The target is an FH2 domain-containing protein from Heteroderinae.

Target sequence: MFCCGLLDKSELPDHLASALPADVVASINTLLGNKSLSREQKAQQIDDILKTVPDEVLEKLPEPPHFAQLPTEVKDHLKQMRRDCKHKSIAEKKEAFKAYLGTLPPEQQAILMKEMK

Starting binder sequence: NNEEEEEEERDRIGIEAMEYLAKKEKELLKELEKRGASEKLIEIVKSIFRTLRQGLINNFLDGEPDMKKIYEKIKIIVKIVIKIALKANQ

Backbone model:
Amino acid sequence: MFCCGLLDKSELPDHLASALPADVVASINTLLGNKSLSREQKAQQIDDILKTVPDEVLEKLPEPPHFAQLPTEVKDHLKQMRRDCKHKSIAEKKEAFKAYLGTLPPEQQAILMKEMK
Amino acid sequence: NNEEEEEEERDRIGIEAMEYLAKKEKELLKELEKRGASEKLIEIVKSIFRTLRQGLINNFLDGEPDMKKIYEKIKIIVKIVIKIALKANQ
């Protein structure tokens, strides 16, 4: 879920790559370039890698392009959800995200669907 | 390649469907308010659209491959809801 916007790419964008530990970047780029992995397999393995990254590092990552349009309350809630759900399964994370999106106004739902797809 | 194009089209349809739902709900609620609709009817309409949006969100994020079919179903349901809501207010 939190990595879904990355799954369409063959490597991490420069602004994300410069903000993460080098070994993490190398591991993720190897997965993104692996044509024999399914989208779900890539998501699971990237999620496993991101679980090893300290929250302080993850919280400093640049926001997706349209997040500026979201209220601060929504962005703070998403950050707290990421911390609270860090070690949950991808299925559990996805369900929590879908439930939270359901509580938001339609304009915000569209932004998050576009950014987190 | 073909796989990327299909995923991009799927994503476009999902986003378009969300925008459609937002537009139709806003238009219907504005019309109902103009006609002096009861608070009960207003809440029923909001509840129906909330359910439709949740269903769309669920299908889209769960990777439903045929988002065009989902969108067509949503259009049919929305048209019916609009007819019923406007008739119920008369």

All structures and binding outcomes here are computational predictions, not experimental measurements.

Q: Would G63P hurt how this binder sticks to the target?

A: Yes, it's predicted to hurt. The binder's G63 sits in a loop and makes no lasting contact with the target, yet with proline there the binder has no reliable modelled position. The contacts don't explain this, though rigid proline may forbid a backbone shape that glycine allows. The starting design remains the current lead.

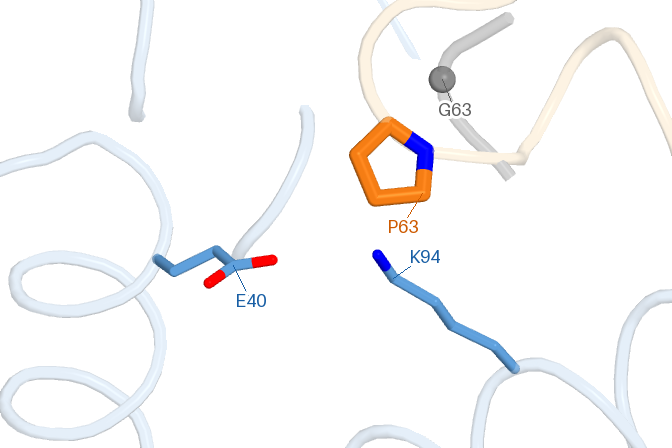
G63P is shown with target E40 and K94, with the old residue in gray, the new one in orange and the target's residues in blue. Here and below, any dashes link polar atoms that lie close in one sampled model; only those that persist from model to model count as bonds in the text.

Q: If the current lead acquires I57Q, which way would binding move?

A: Most likely downward, and a long way. I57, on the binder's second helix, rests against target K98, L101 and Q109. With glutamine, no convincing complex emerges. A polar amide is probably a poor replacement for a compact, oily side chain beside a leucine and the carbon stretch of a lysine.

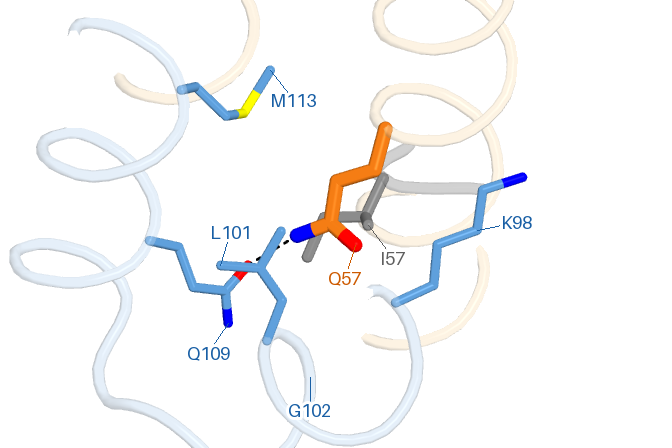
I57Q is shown among target K98, L101, G102, Q109 and M113.

Q: Is it true that the D62Q variant binds more poorly than the current lead?

A: Yes, much more poorly, according to the prediction. D62, on the binder's second helix, forms a salt bridge with target K98 while lying near the like-charged target E95. Neutral glutamine would remove both the attraction and the repulsion, and it leaves the binder's placement uncertain. The attraction seems to matter more.

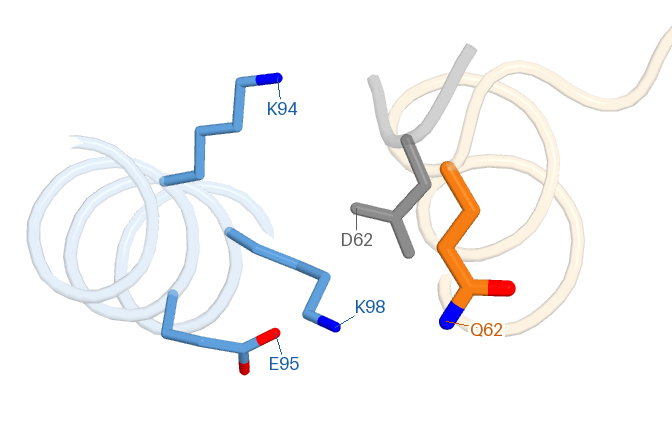
D62Q appears beside target K94, E95 and K98.

Q: Is this binder improved by E7A?

A: It appears not; predicted binding is about the same. E7, on the binder's first helix, only grazes target D8 and R39, and alanine keeps a faint touch on D8. There seems to be little to lose here in the starting design, which stays the current lead.

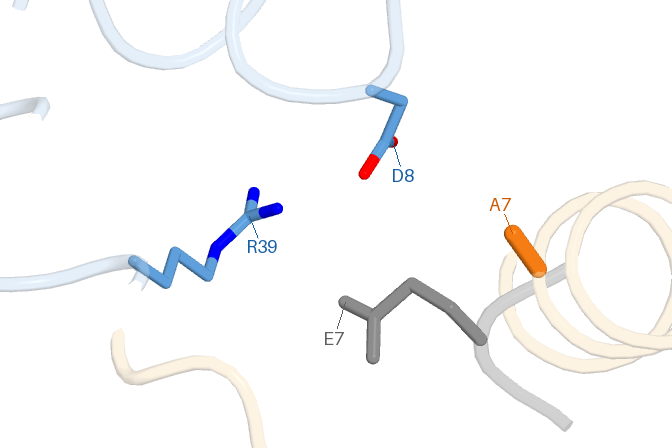
E7A is drawn with target D8 and R39.

Q: Would I70T weaken the binder's hold on the target?

A: No, it is expected to have no real effect. Position 70 lies on the binder's third helix, where neither isoleucine nor the smaller, more polar threonine steadily touches the target. That separation plausibly explains the tolerance. The substitution is not carried forward.

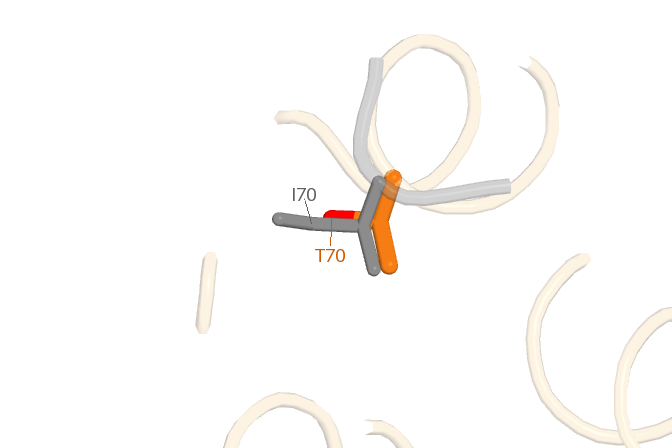
I70T is shown with no target residue close enough to draw.

Q: Suppose the current lead takes on Q54K. Where would binding go?

A: Downward, the prediction says. Q54, on the binder's second helix, hydrogen bonds to the backbone of target K98. The lysine variant cannot be placed on the target with confidence. Bonds to a backbone demand a particular distance and angle, so lysine's longer reach and charged tip may be a poor fit.

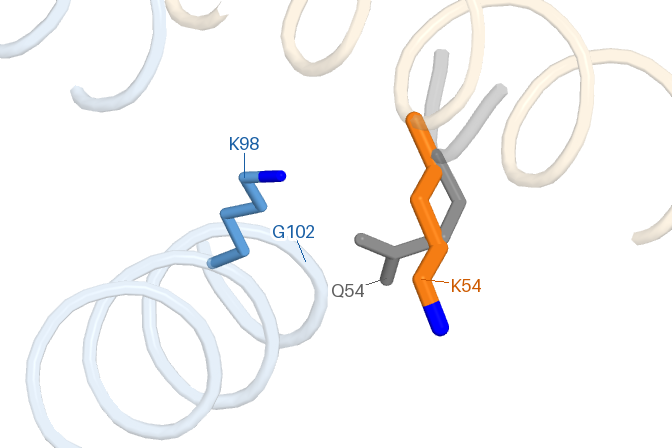
Q54K is shown next to target K98 and G102.

Q: Say a colleague expects I57Y to bind less well than the current lead. Does the prediction agree?

A: It does, and by a wide margin. Isoleucine's packing against target K98, L101 and Q109 gives way to a complex with no dependable arrangement. Tyrosine offers plenty of nonpolar surface, but its large, flat, hydroxyl-tipped ring probably cannot fit where a branched side chain does. Shape appears to matter at binder position 57 along with polarity.

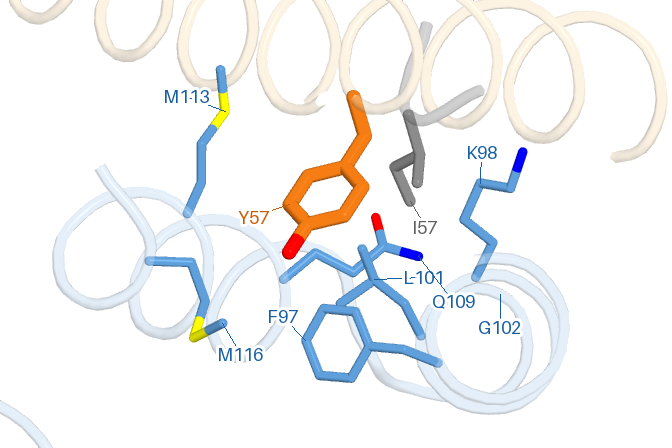
I57Y is shown with nearby target residues including F97, K98, L101, Q109 and M113.

Q: Does I57N make this a better binder?

A: It appears not; computed binding worsens sharply. Asparagine is small and polar, and no trustworthy bound structure replaces the one in which the binder's I57 meets target K98, L101 and Q109. Excess bulk is an unlikely cause here. Together with glutamine and tyrosine, this suggests that the site prefers isoleucine's combination of shape and hydrophobicity.

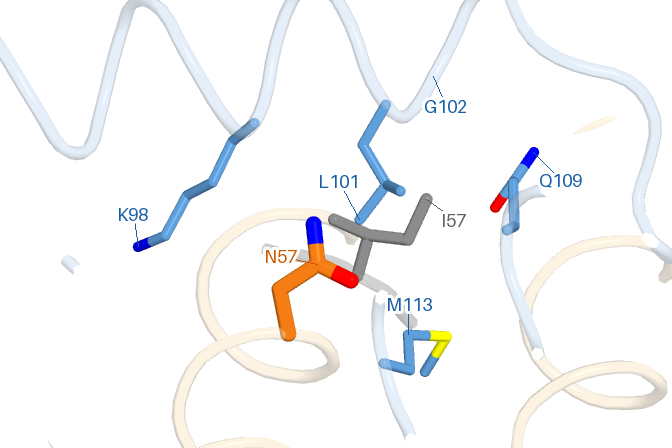
I57N is drawn among target K98, L101, G102, Q109 and M113.

Q: Would Q54E hurt binding?

A: Yes, it's predicted to hurt badly. Glutamate has nearly the shape of the binder's Q54, but the variant finds no well-defined position on the target. If glutamine donates its hydrogen bond to the backbone carbonyl of target K98, the loss makes sense: charged glutamate has no hydrogen to donate and would face an oxygen that repels it.

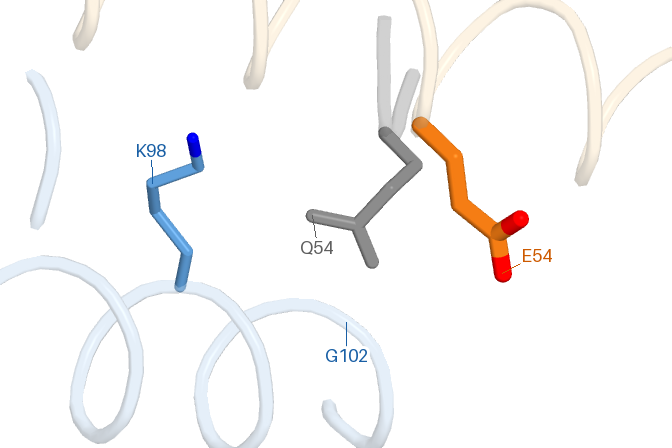
Q54E appears alongside target K98 and G102.

Q: With D62T added to the current lead, in which direction would binding shift?

A: Steeply downward, in the prediction. Threonine cannot reproduce the salt bridge between the binder's D62 and target K98, and the modelled complex is too uncertain to read new contacts from. Both a longer neutral side chain and a short, branched one fare poorly, which points to the negative charge as the useful feature.

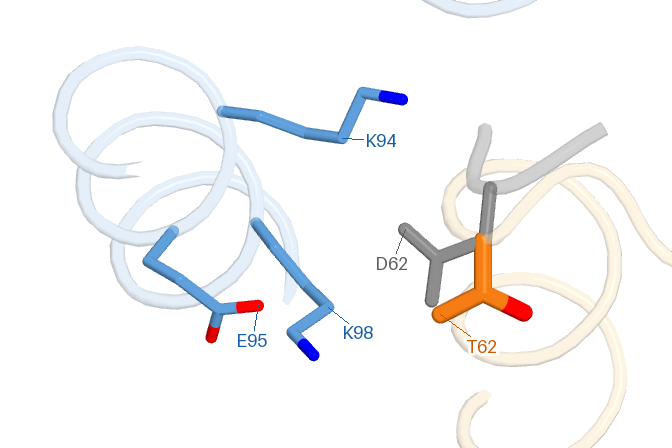
D62T is shown near target K94, E95 and K98.

Q: Is it fair to suspect that Q54N binds more weakly than the current lead?

A: Yes, weaker binding is predicted. Asparagine keeps the amide but is a carbon shorter. It loses the hydrogen bond to the backbone of target K98 and merely brushes target G102 and Q109, while the binder's I57 also stops packing against K98. The substitutions at position 54 suggest that both the amide and its reach matter. The starting design is still the current lead.

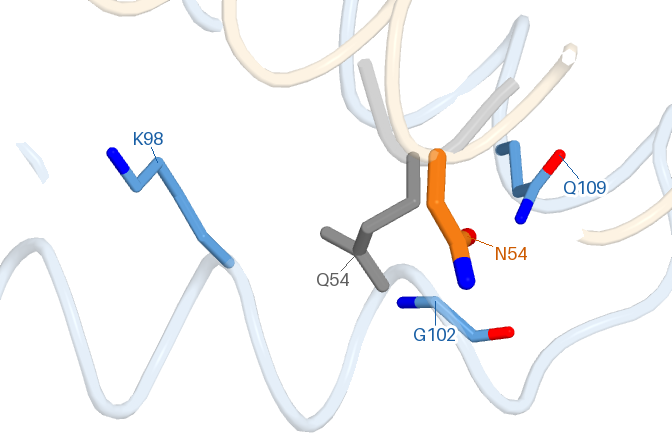
Q54N is drawn with target K98, G102 and Q109.

Q: Is the binder improved by A22I?

A: It appears so, with a large predicted gain. Position 22, on the binder's first helix, rests on target P106 both before and after the substitution, but isoleucine offers the proline ring more nonpolar surface.

Contacts shift elsewhere too. Binder K26 gains a salt bridge with target E107, and binder L56 settles against target M113. Meanwhile, binder M18 loses its packing with target Q109, as binder I57 does with target K98. The benefit may come from a fuller fit over P106 together with a small reseating of the helices. The A22I design becomes the current lead.

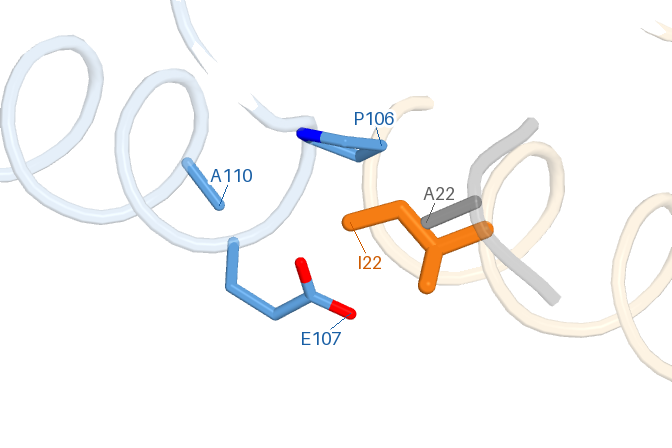
A22I is shown with target P106, E107 and A110.

Q: Would L61F loosen the binder's grip?

A: No, it is actually predicted to help. L61, on the binder's second helix, lies against target F97 and K98 and makes a backbone hydrogen bond to target K94. Phenylalanine keeps all of that and also reaches target L101, M113 and M116, while binder I57 regains its contact with K98. The larger ring seems to fill a hydrophobic patch that leucine only partly covers. The current lead is now A22I+L61F.

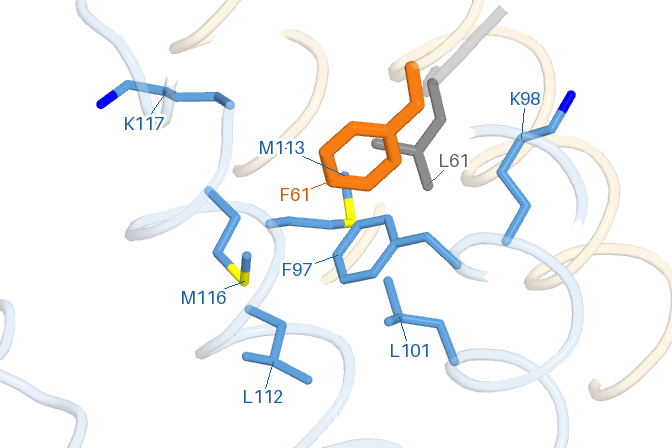
L61F is shown with target residues including F97, K98, L101, M113 and M116.

Q: If the current lead picks up I15E, which way would binding move?

A: Probably nowhere; the prediction stays about flat. I15, on the binder's first helix, leans on target K114. Glutamate keeps that contact and adds a salt bridge with target K117, but binder E19 loses its own salt bridge with K114. The gain and the loss may simply cancel, so a new ion pair is best judged alongside its neighbors. The current lead keeps I15.

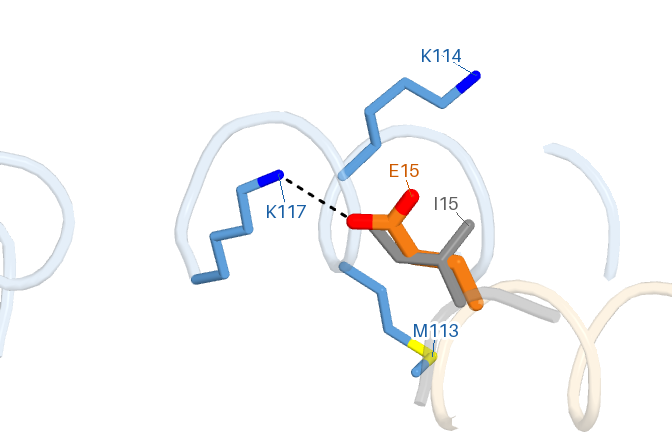
I15E appears with target M113, K114 and K117.

Q: Is it true that adding N1S gives poorer binding than the current lead has?

A: No, modelled binding is comparable. N1 lies in the loop at the very start of the binder and only skims target K35, while serine has no persistent contact. Such a glancing touch at a chain end probably contributes little, and the substitution is left behind.

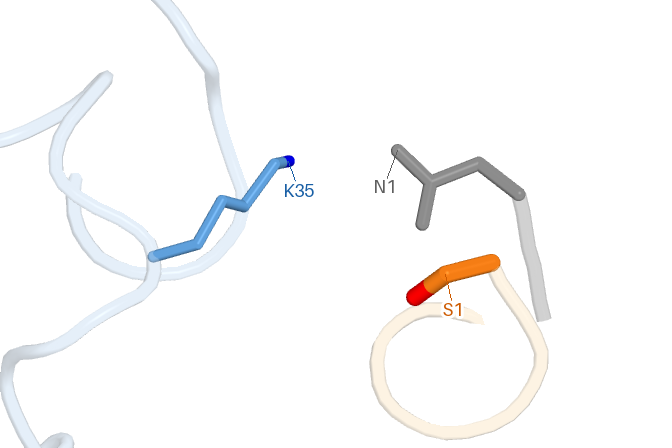
N1S is drawn with target K35.

Q: Does S47A improve this binder?

A: It appears not; expected binding hardly changes. Position 47 is on the binder's second helix, but neither serine nor alanine there stays in contact with the target. Alanine generally favors helices more than serine does, yet that brings no evident benefit in this trial, and the current lead keeps S47.

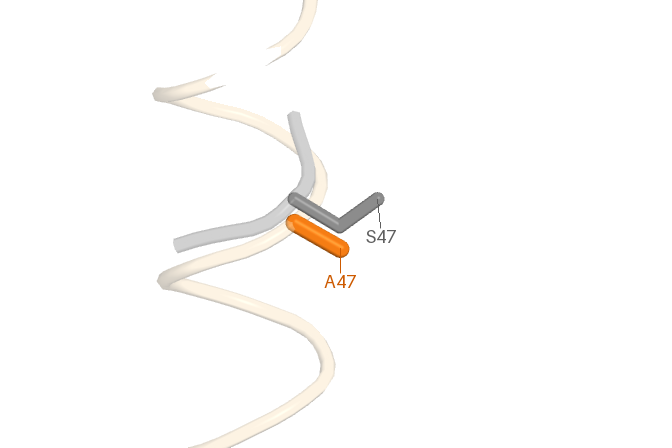
S47A is shown without target residues, as none lies near enough to draw.

The best design overall is A22I+L61F, which is predicted to bind far better than the starting binder and has a confidently modelled interface.

Final binder sequence: NNEEEEEEERDRIGIEAMEYLIKKEKELLKELEKRGASEKLIEIVKSIFRTLRQGLINNFFDGEPDMKKIYEKIKIIVKIVIKIALKANQ

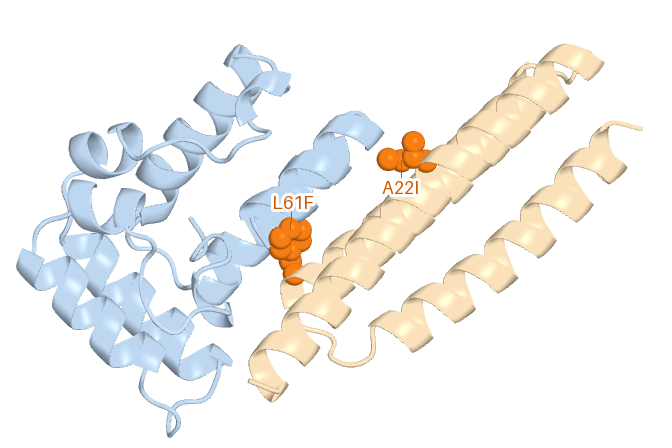
The whole final complex is shown with the target in pale blue, the binder in pale orange and the side chains of A22I+L61F as orange spheres.

For this target, the predictions favor a well-fitted hydrophobic center with specific polar contacts around it. On the binder's first helix, that means isoleucine over alanine at position 22, against target P106. On the second, it means phenylalanine over leucine at 61, spanning target F97, K98, L101, M113 and M116, and a branched, nonpolar isoleucine at 57. Binder M18, L56 and F60 complete the packing around target M113, although no trial tests them directly.

Target K98 is the focus of the sensitive polar contacts. The predictions favor glutamine at binder position 54 to hydrogen bond with its backbone, and negatively charged aspartate at 62 to pair with its side chain. The final model also has a hydrogen bond from binder R53 to target Q109, and salt bridges from binder E7, E19 and K26 to target R39, K114 and E107, respectively, though their individual worth in that design is untested.

The substitutions to avoid, by these predictions, are polar amides or tyrosine at binder position 57, a change of reach or charge at 54, loss of the negative charge at 62, and proline in place of the loop glycine at 63. Those tried at binder positions 1, 7, 15, 47 and 70 make little difference. The computed gains come from enlarging nonpolar side chains that already touch the target, where there appears to be room left to fill.